Biochemist: The target is an anti-sigma factor from Saprospiraceae, possibly just one domain: MKNIDKQEELQKQVGMYFDQALDPQSKDEFLQKVNSDPQYQQAFQHEQLMRDHIKKMIHRPGDPSQLIQAIKNQIGKEGA

The starting binder is a nanobody, numbered sequentially along its chain: QVQLQESGGGLVQAGGSLRLSCAVSGSITSIINVDWYRQAPGKQRELVASLRSNGTTYYADSVKGRFTITRDNAKNTVYLQMNSLKPEDTAVYYCHALEVRTGGPFQLYRYWGQGTQVTVSS

Computed backbone of the complex, before any changes:
């Protein structure tokens, strides 16, 4: 179905955007779609939040948040 | 709304250094990245460097190892340190910011500075 193909292409474009793998013209076109198309907006927001959460948890080990510390405490008890 | 003001451009000899500044003012809490673009005469605007709010950086291949993007959160200013400059780095450099507001309807805003000229003589 064309809807499944569009969803796969959308997810590819969103991933490429955050990886800085879109050429400048394609990036501009993608951001225009994000600004006007709810499906692109949802995919953009979801990917941004996922990447921000993962990066924050991985790259700030000496600056623990309450959530990160709680997760580390729980994993340590189960893994040990 | 967000305003961007670039500074620090100028004339420099090849091999020299410049530091560009992009002062970000207005409501900045929803800015998710600040970027530097450049445009040489007769060429398309190209992404040079990007800094996301989570600290992730990106550099175009042509500037890797020579340019460094950083942020001073106390001054709400993003810097582009440009070392080992080459004549092909000559361009107008533009600061760009992307704001994404969430929690209600999704809203995306793009902001551009007016540009600062960098000229690298051989």
């Amino acid at each position: 179905m064309k809807n499944i193909d569009k969803q796969e292409e959308l997810q590819k474009q969103v991933g490429m955007y955050f990886d800085q793998a879109l050429d400048p013209q394609s990036k501009d076109e993608f951001l225009q779609k994000v600004n006007s198309d709810p499906q692109y907006q949802q995919a953009f927001q979801h990917e941004q939040l996922m990447r921000d959460h993962i990066k924050k948890m991985i790259h700030r080990p000496g600056d623990p948040s309450q959530l990160i510390q709680a997760i580390k405490n729980q994993i340590g008890k189960e893994g040990a | 709304q967000v305003q961007l003001q670039e500074s620090g451009g100028g004339l420099v000899q090849a091999g020299g250094s410049l530091r560009l500044s992009c002062a970000v003012s207005g409501s900045i809490t929803s800015i998710i990245n600040v970027d530097w673009y450049r445009q040489a005469p007769g060429k398309q605007r190209e992404l040079v460097a990007s800094l996301r709010s989570n600290g992730t950086t990106y550099y175009a291949d042509s500037v890797k190892g020579r340019f460094t993007i950083t942020r001073d959160n106390a001054k709400n200013t993003v810097y582009l340190q440009m070392n080992s400059l080459k004549p092909e780095d000559t361009a107008v450099y533009y600061c760009h910011a992307l704001e994404v507001r969430t929690g209600g309807p999704f809203q995306l805003y793009r902001y551009w500075g007016q540009g600062t000229q960098v000229t690298v003589s051989s």

Where do they meet?

Structural biologist: On a mostly helical surface. The binder's CDR2 lies by target Phe18, Gln20 and Asp52, its CDR1 by target Phe44 and Gln48, and its CDR3 along target residues from Asp28 to Gln45. All the structures and outcomes here are computed, not measured.

Biochemist: What does R52F+T57I+Q107K do to affinity?

Structural biologist: It raises predicted affinity greatly, and all three edits carry forward. Binder Arg52 touches target Phe18 and pairs with Asp52, but sits near the target's positive Arg51. Phe52 removes that repulsion and nestles against target Tyr17, Phe18 and Gln20. Binder position 57 makes no lasting contact, and Lys107 only grazes target Asn35. Elsewhere, binder Asp35, Ser50 and Leu98 engage target Lys27, Gln20 and Leu31, respectively.

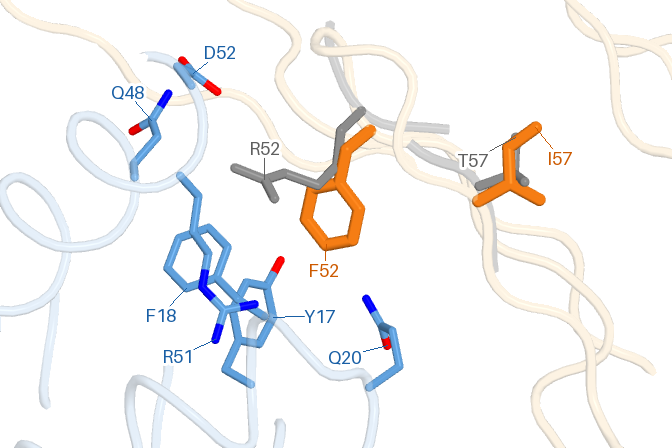
R52F and T57I near target Tyr17, Phe18 and Arg51, with old side chains gray, new ones orange and target residues blue. Only one of the repeated predictions is pictured each time, with dashes for its possible hydrogen bonds; only those that persist from model to model count as bonds in the text.

Biochemist: Briefly: I32Y+T56L+Y58K and binding?

Structural biologist: Severely impaired, in the prediction. Beforehand, binder Ile32 rests on target Phe44 and Gln48, Thr56 brushes target Lys55, and Tyr58 meets target Gln20. The variant cannot be placed reliably, so its new contacts are unknown.

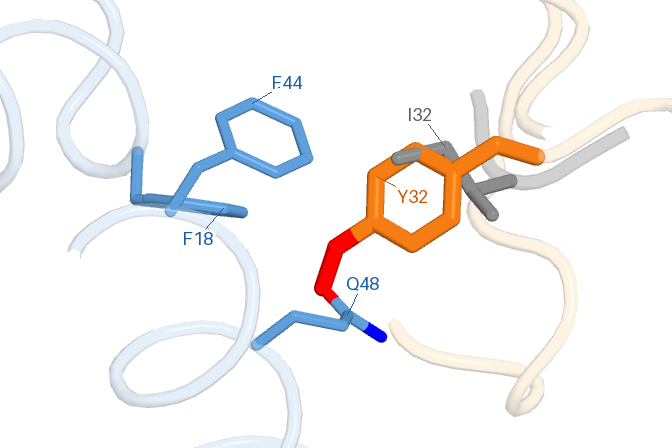
I32Y beside target Phe18, Phe44 and Gln48.

Biochemist: Does T56W+Y58P+T102L leave affinity intact?

Structural biologist: No, predicted affinity drops steeply, and no dependable complex emerges. The binder's two threonines only skim target Lys55 and Gln45. Proline removes the ring lying against target Gln20 and might distort the binder's strand, though its effect isn't isolated.

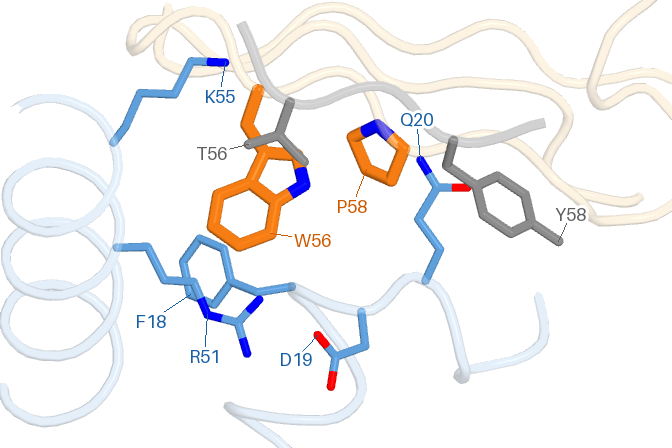
Y58P and T56W near target Asp19, Gln20 and Lys55.

Biochemist: How does F52Y look for binding?

Structural biologist: Very poor; modelled binding deteriorates sharply. Tyrosine adds just a hydroxyl to the ring beside target Tyr17, Phe18 and Gln20, yet the binder's placement becomes uncertain. Perhaps that polar group lacks room or a hydrogen-bond partner.

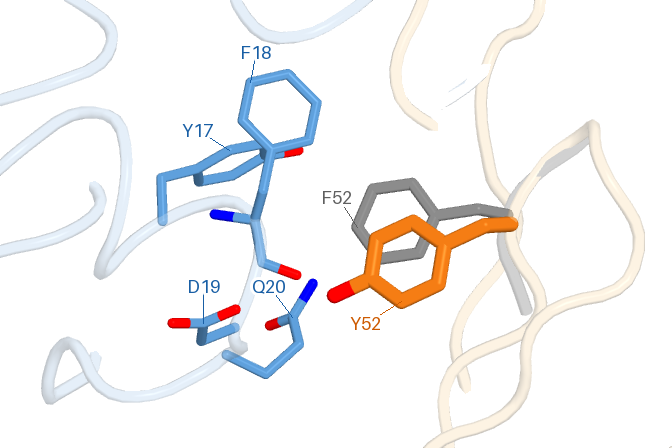
F52Y, laid onto the earlier design's pose, by target Tyr17, Phe18 and Gln20.

Biochemist: Is the effect of G55Q positive, negative, or null?

Structural biologist: Strongly negative for predicted affinity, with no clear binding arrangement. Binder Gly55 hardly reaches target Lys55, so contacts explain little. Glycine may allow a CDR2 turn that glutamine strains.

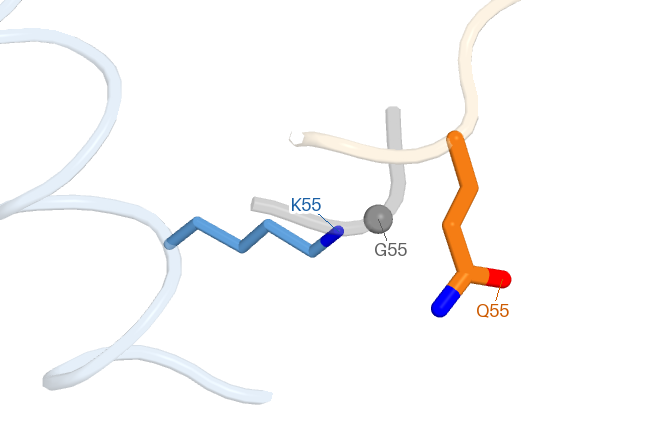
G55Q beside target Lys55.

Biochemist: What does N54S+T56G+T102S do to affinity?

Structural biologist: It greatly reduces expected affinity and leaves the complex unresolved. Binder Asn54 hydrogen-bonds to target Asp52, while both threonines are peripheral. Serine may fall short of that partner, and glycine may loosen CDR2.

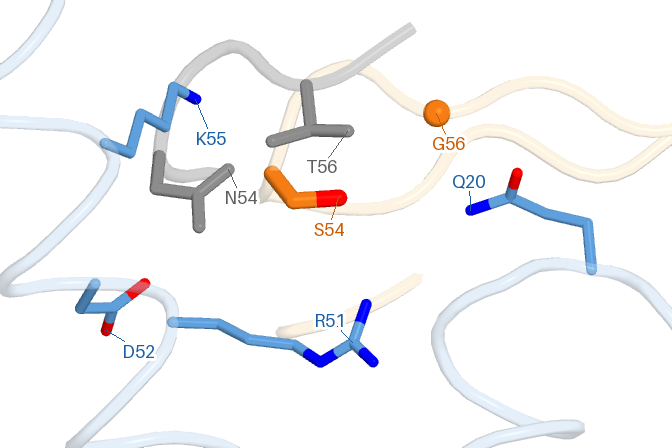
N54S and T56G near target Arg51, Asp52 and Lys55.

Biochemist: N33I+T56R+L108F and binding?

Structural biologist: Predicted to be much weaker, with no trustworthy placement. Binder Asn33 and Thr56 make only glancing contacts, but Leu108 fits among target Leu31, Val34, Asn35 and Phe44. A ring could crowd that spot, and the new arginine could repel target Lys55.

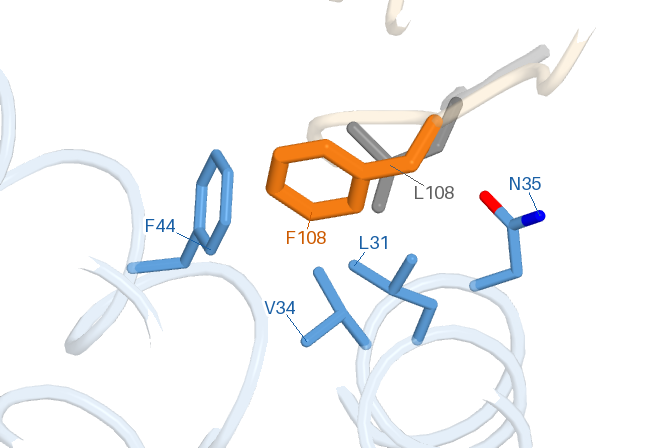
L108F, laid onto the earlier design's pose, among target Leu31, Val34, Asn35 and Phe44.

Biochemist: Does Y58N leave affinity intact?

Structural biologist: Predicted affinity actually increases, making this the best design so far. Binder Asn58, in CDR2, keeps tyrosine's contact with target Gln20 and adds a hydrogen bond to the backbone of target Asp19. A compact amide seems to suit this polar edge better than a large ring.

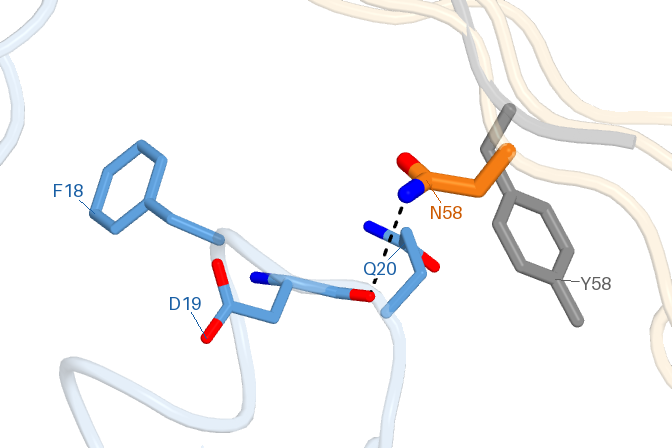
Y58N beside target Phe18, Asp19 and Gln20.

Biochemist: How does I28T+E99Q+V100S look?

Structural biologist: Promising: computed binding improves, and these edits are kept too. Binder Val100 lightly brushes target Phe44 and Gln48, whereas none of the new residues makes steady contact, so the benefit looks indirect. Hydrogen bonds appear from binder Asn33 to target Tyr17, binder Ser50 to target Gln20, and the binder's Phe106 backbone to target Gln41. In exchange, binder Asp35 loses its salt bridge to target Lys27, and binder Phe106 and Leu108 leave target Val34 and Leu31, respectively.

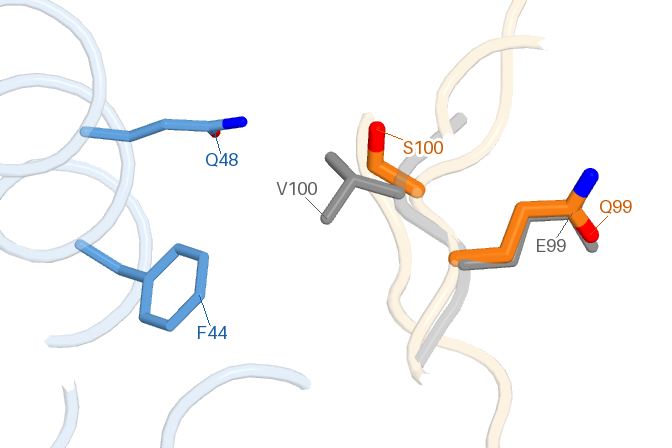
V100S and E99Q with target Phe44 and Gln48.

Biochemist: Is L98E positive, negative, or null?

Structural biologist: Strongly negative for modelled affinity. Binder Leu98, in CDR3, lies against target Tyr17 and Leu31. Glutamate keeps both contacts, hydrogen-bonds to that tyrosine and forms a salt bridge with target Lys27, as binder Asp35 again does. However, binder Asn33 loses its hydrogen bond, and binder Ile32 and Leu47 lose some packing. Burying a charge may cost more than the new bonds repay.

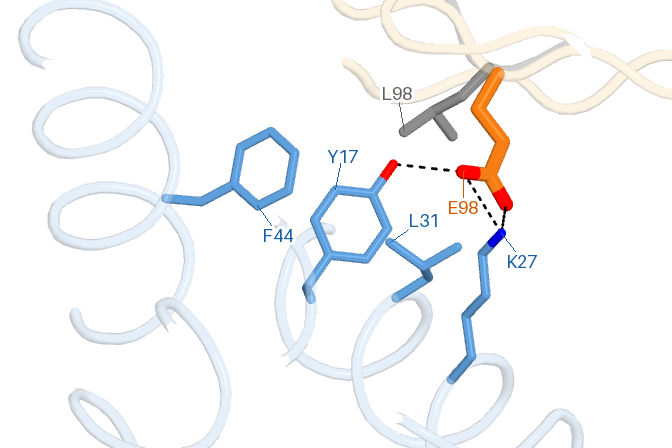
L98E among target Tyr17, Lys27 and Leu31.

Biochemist: What does I32S+N33F+F106T do to affinity?

Structural biologist: It cuts predicted affinity sharply, and the binder finds no convincing position. Binder Ile32 and Phe106 both cover target Phe44, which small polar replacements probably do poorly. Phenylalanine at 33 also lacks the amide that can hydrogen-bond to target Tyr17.

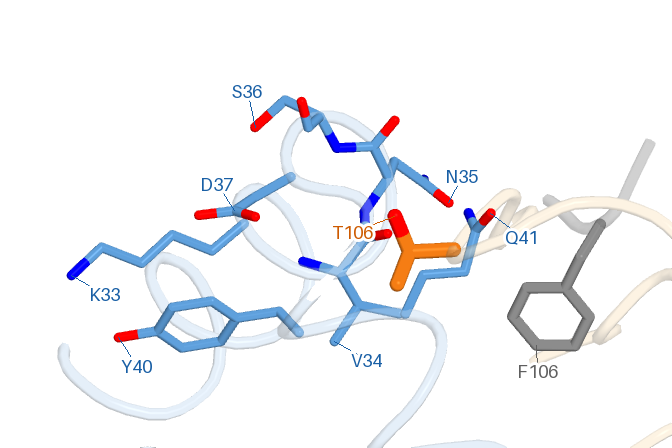
F106T, laid onto the earlier design's pose, near target Val34, Tyr40 and Gln41.

Biochemist: Briefly: F52M and binding?

Structural biologist: Greatly impaired, by the prediction. Methionine still reaches target Phe18 and Gln20 but not Tyr17, and binder Asn58 loses its bond to target Asp19. Being hydrophobic seems insufficient here without phenylalanine's flat, rigid shape.

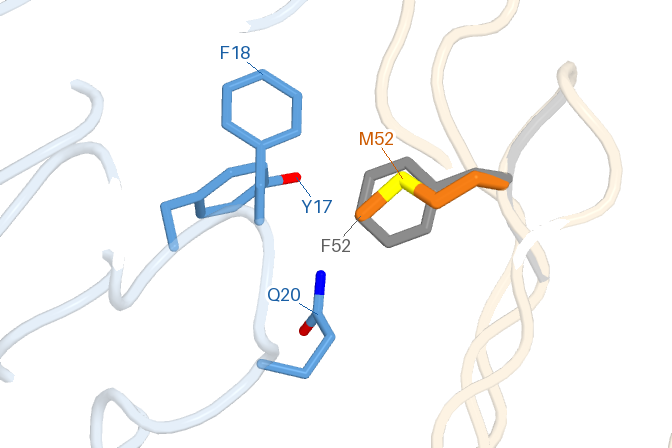
F52M by target Tyr17, Phe18 and Gln20, with the old binder laid onto the new pose.

Biochemist: Does S50R+N54L+R110F leave affinity intact?

Structural biologist: No, expected affinity falls a long way, and the geometry becomes uncertain. Binder Ser50 and Asn54 hydrogen-bond to target Gln20 and Asp52, and binder Arg110 pairs with target Asp28. The two nonpolar replacements cannot make such bonds, and arginine may be too bulky at 50.

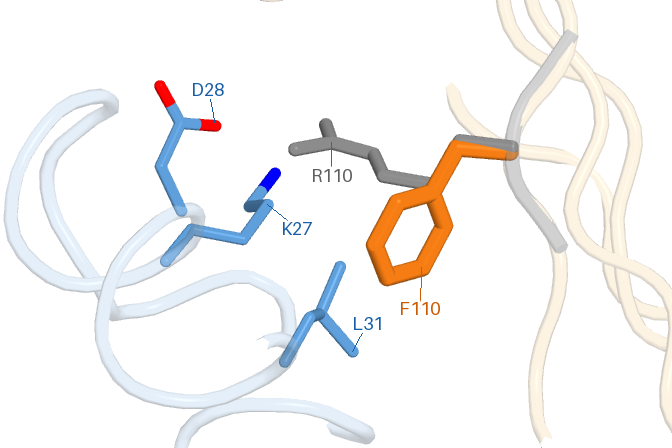
R110F, laid onto the earlier design's pose, near target Lys27, Asp28 and Leu31.

Biochemist: How does R110K look?

Structural biologist: Very poor; predicted binding deteriorates badly, with no reliable complex. Binder Arg110, in CDR3, leans on target Leu31 besides pairing with target Asp28. Lysine preserves the charge, so arginine's reach and broad, flat tip probably matter.

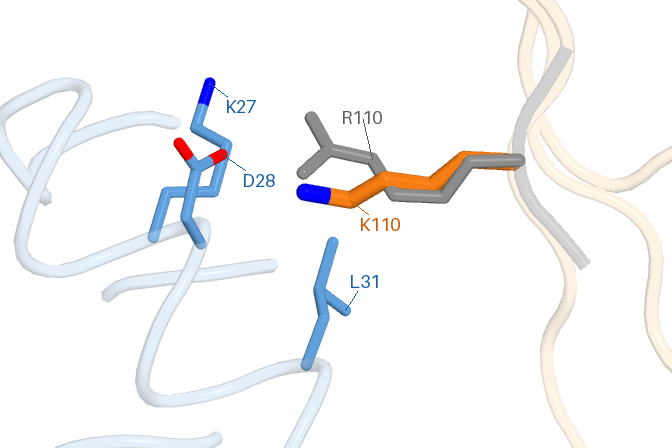
R110K, laid onto the earlier design's pose, beside target Asp28 and Leu31.

Biochemist: Is F52M+N54E+L108F positive, negative, or null?

Structural biologist: Heavily negative for computed affinity, and the new contacts can't be read. F52M is already harmful alone. Glutamate would also put a negative charge where binder Asn54 bonds to the acidic target Asp52, while phenylalanine might crowd target Val34 and Phe44.

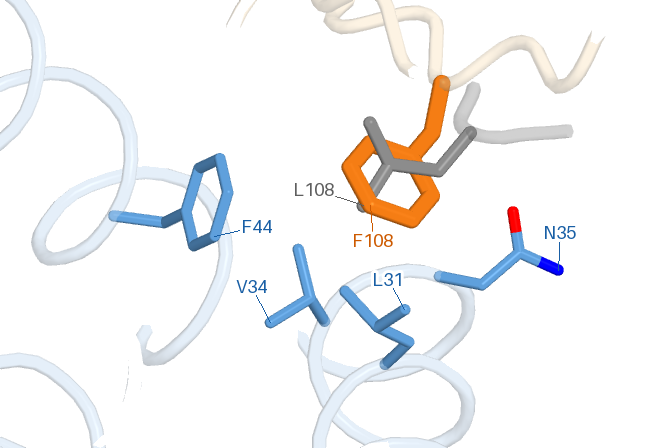
L108F near target Leu31, Val34, Asn35 and Phe44.

Biochemist: What does N54Y+N58L+F106L do to affinity?

Structural biologist: It lowers predicted affinity greatly. All three replacements still touch the target, but the hydrogen bonds to target Asp52, Asp19 and Gln41 disappear, and binder Leu106 misses target Phe44. Contact alone apparently doesn't replace those specific interactions.

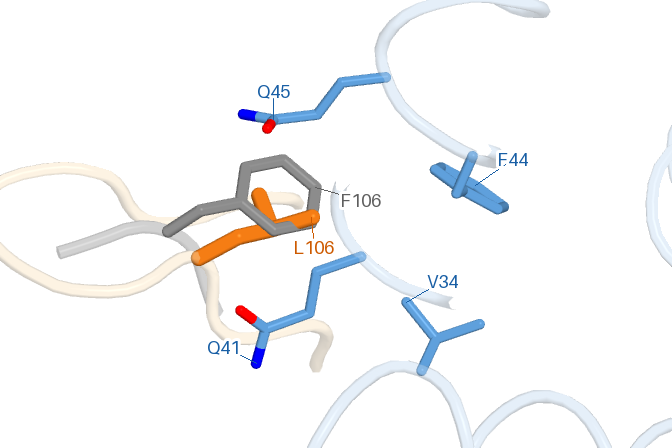
F106L among target Gln41, Phe44 and Gln45.

Biochemist: F52R and binding?

Structural biologist: Much weaker in the prediction, with no settled placement. Restoring arginine removes the ring against target Tyr17 and Phe18 and may renew repulsion from target Arg51. This single reversal suggests that R52F contributes much of the first variant's gain.

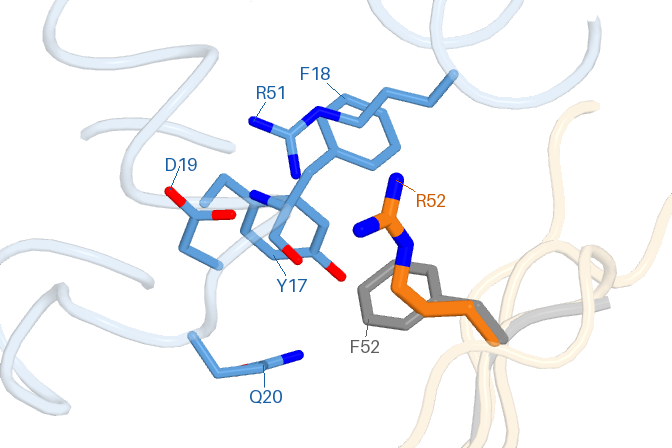
F52R, laid onto the earlier design's pose, near target Tyr17, Phe18 and Arg51.

Biochemist: Does N54V leave affinity intact?

Structural biologist: No, predicted affinity drops. Binder Asn54 hydrogen-bonds to target Asp52 and rests against target Lys55. Valine touches target Arg51 and Asp52 without that bond, probably a poorer match for such a charged patch.

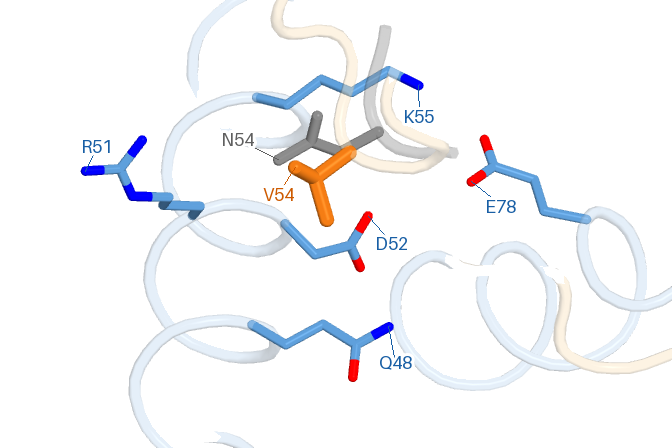
N54V by target Arg51, Asp52 and Lys55, with the old binder laid onto the new pose.

Biochemist: Which design is best overall?

Structural biologist: The one carrying I28T+R52F+T57I+Y58N+E99Q+V100S+Q107K. It is predicted to bind far better than the start, with moderate confidence in its interface: QVQLQESGGGLVQAGGSLRLSCAVSGSTTSIINVDWYRQAPGKQRELVASLFSNGTINYADSVKGRFTITRDNAKNTVYLQMNSLKPEDTAVYYCHALQSRTGGPFKLYRYWGQGTQVTVSS

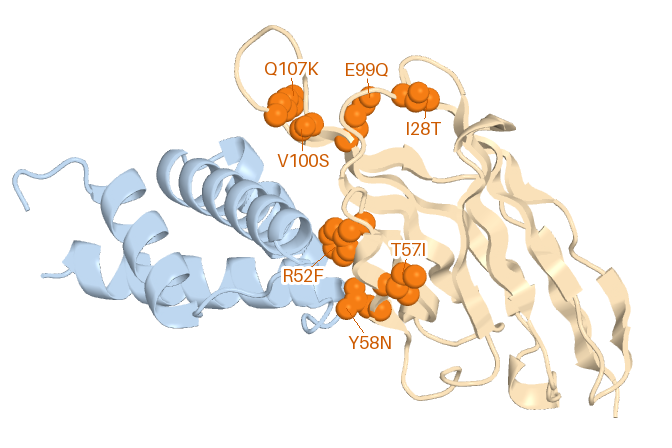
The whole final complex, with the target pale blue, the binder pale orange and side chains that differ from the start as orange spheres.

Biochemist: What does this target want from a binder?

Structural biologist: In CDR2, the predictions favor phenylalanine at 52 against target Tyr17 and Phe18, surrounded by small hydrogen-bonding residues: binder Ser50, Asn54 and Asn58. In CDR3, they favor leucine at 98 against target Tyr17 and Leu31, and arginine at 110 for target Asp28. The binder's hydrophobic Ile32, Phe106 and Leu108 cover target Phe44, although those positions change only in combined edits.

The predictions disfavor arginine, methionine or tyrosine at binder position 52, valine at 54, glutamine in place of Gly55, glutamate at 98 and lysine at 110. At this site, they reward shape as well as chemistry, and even a conservative edit can be costly.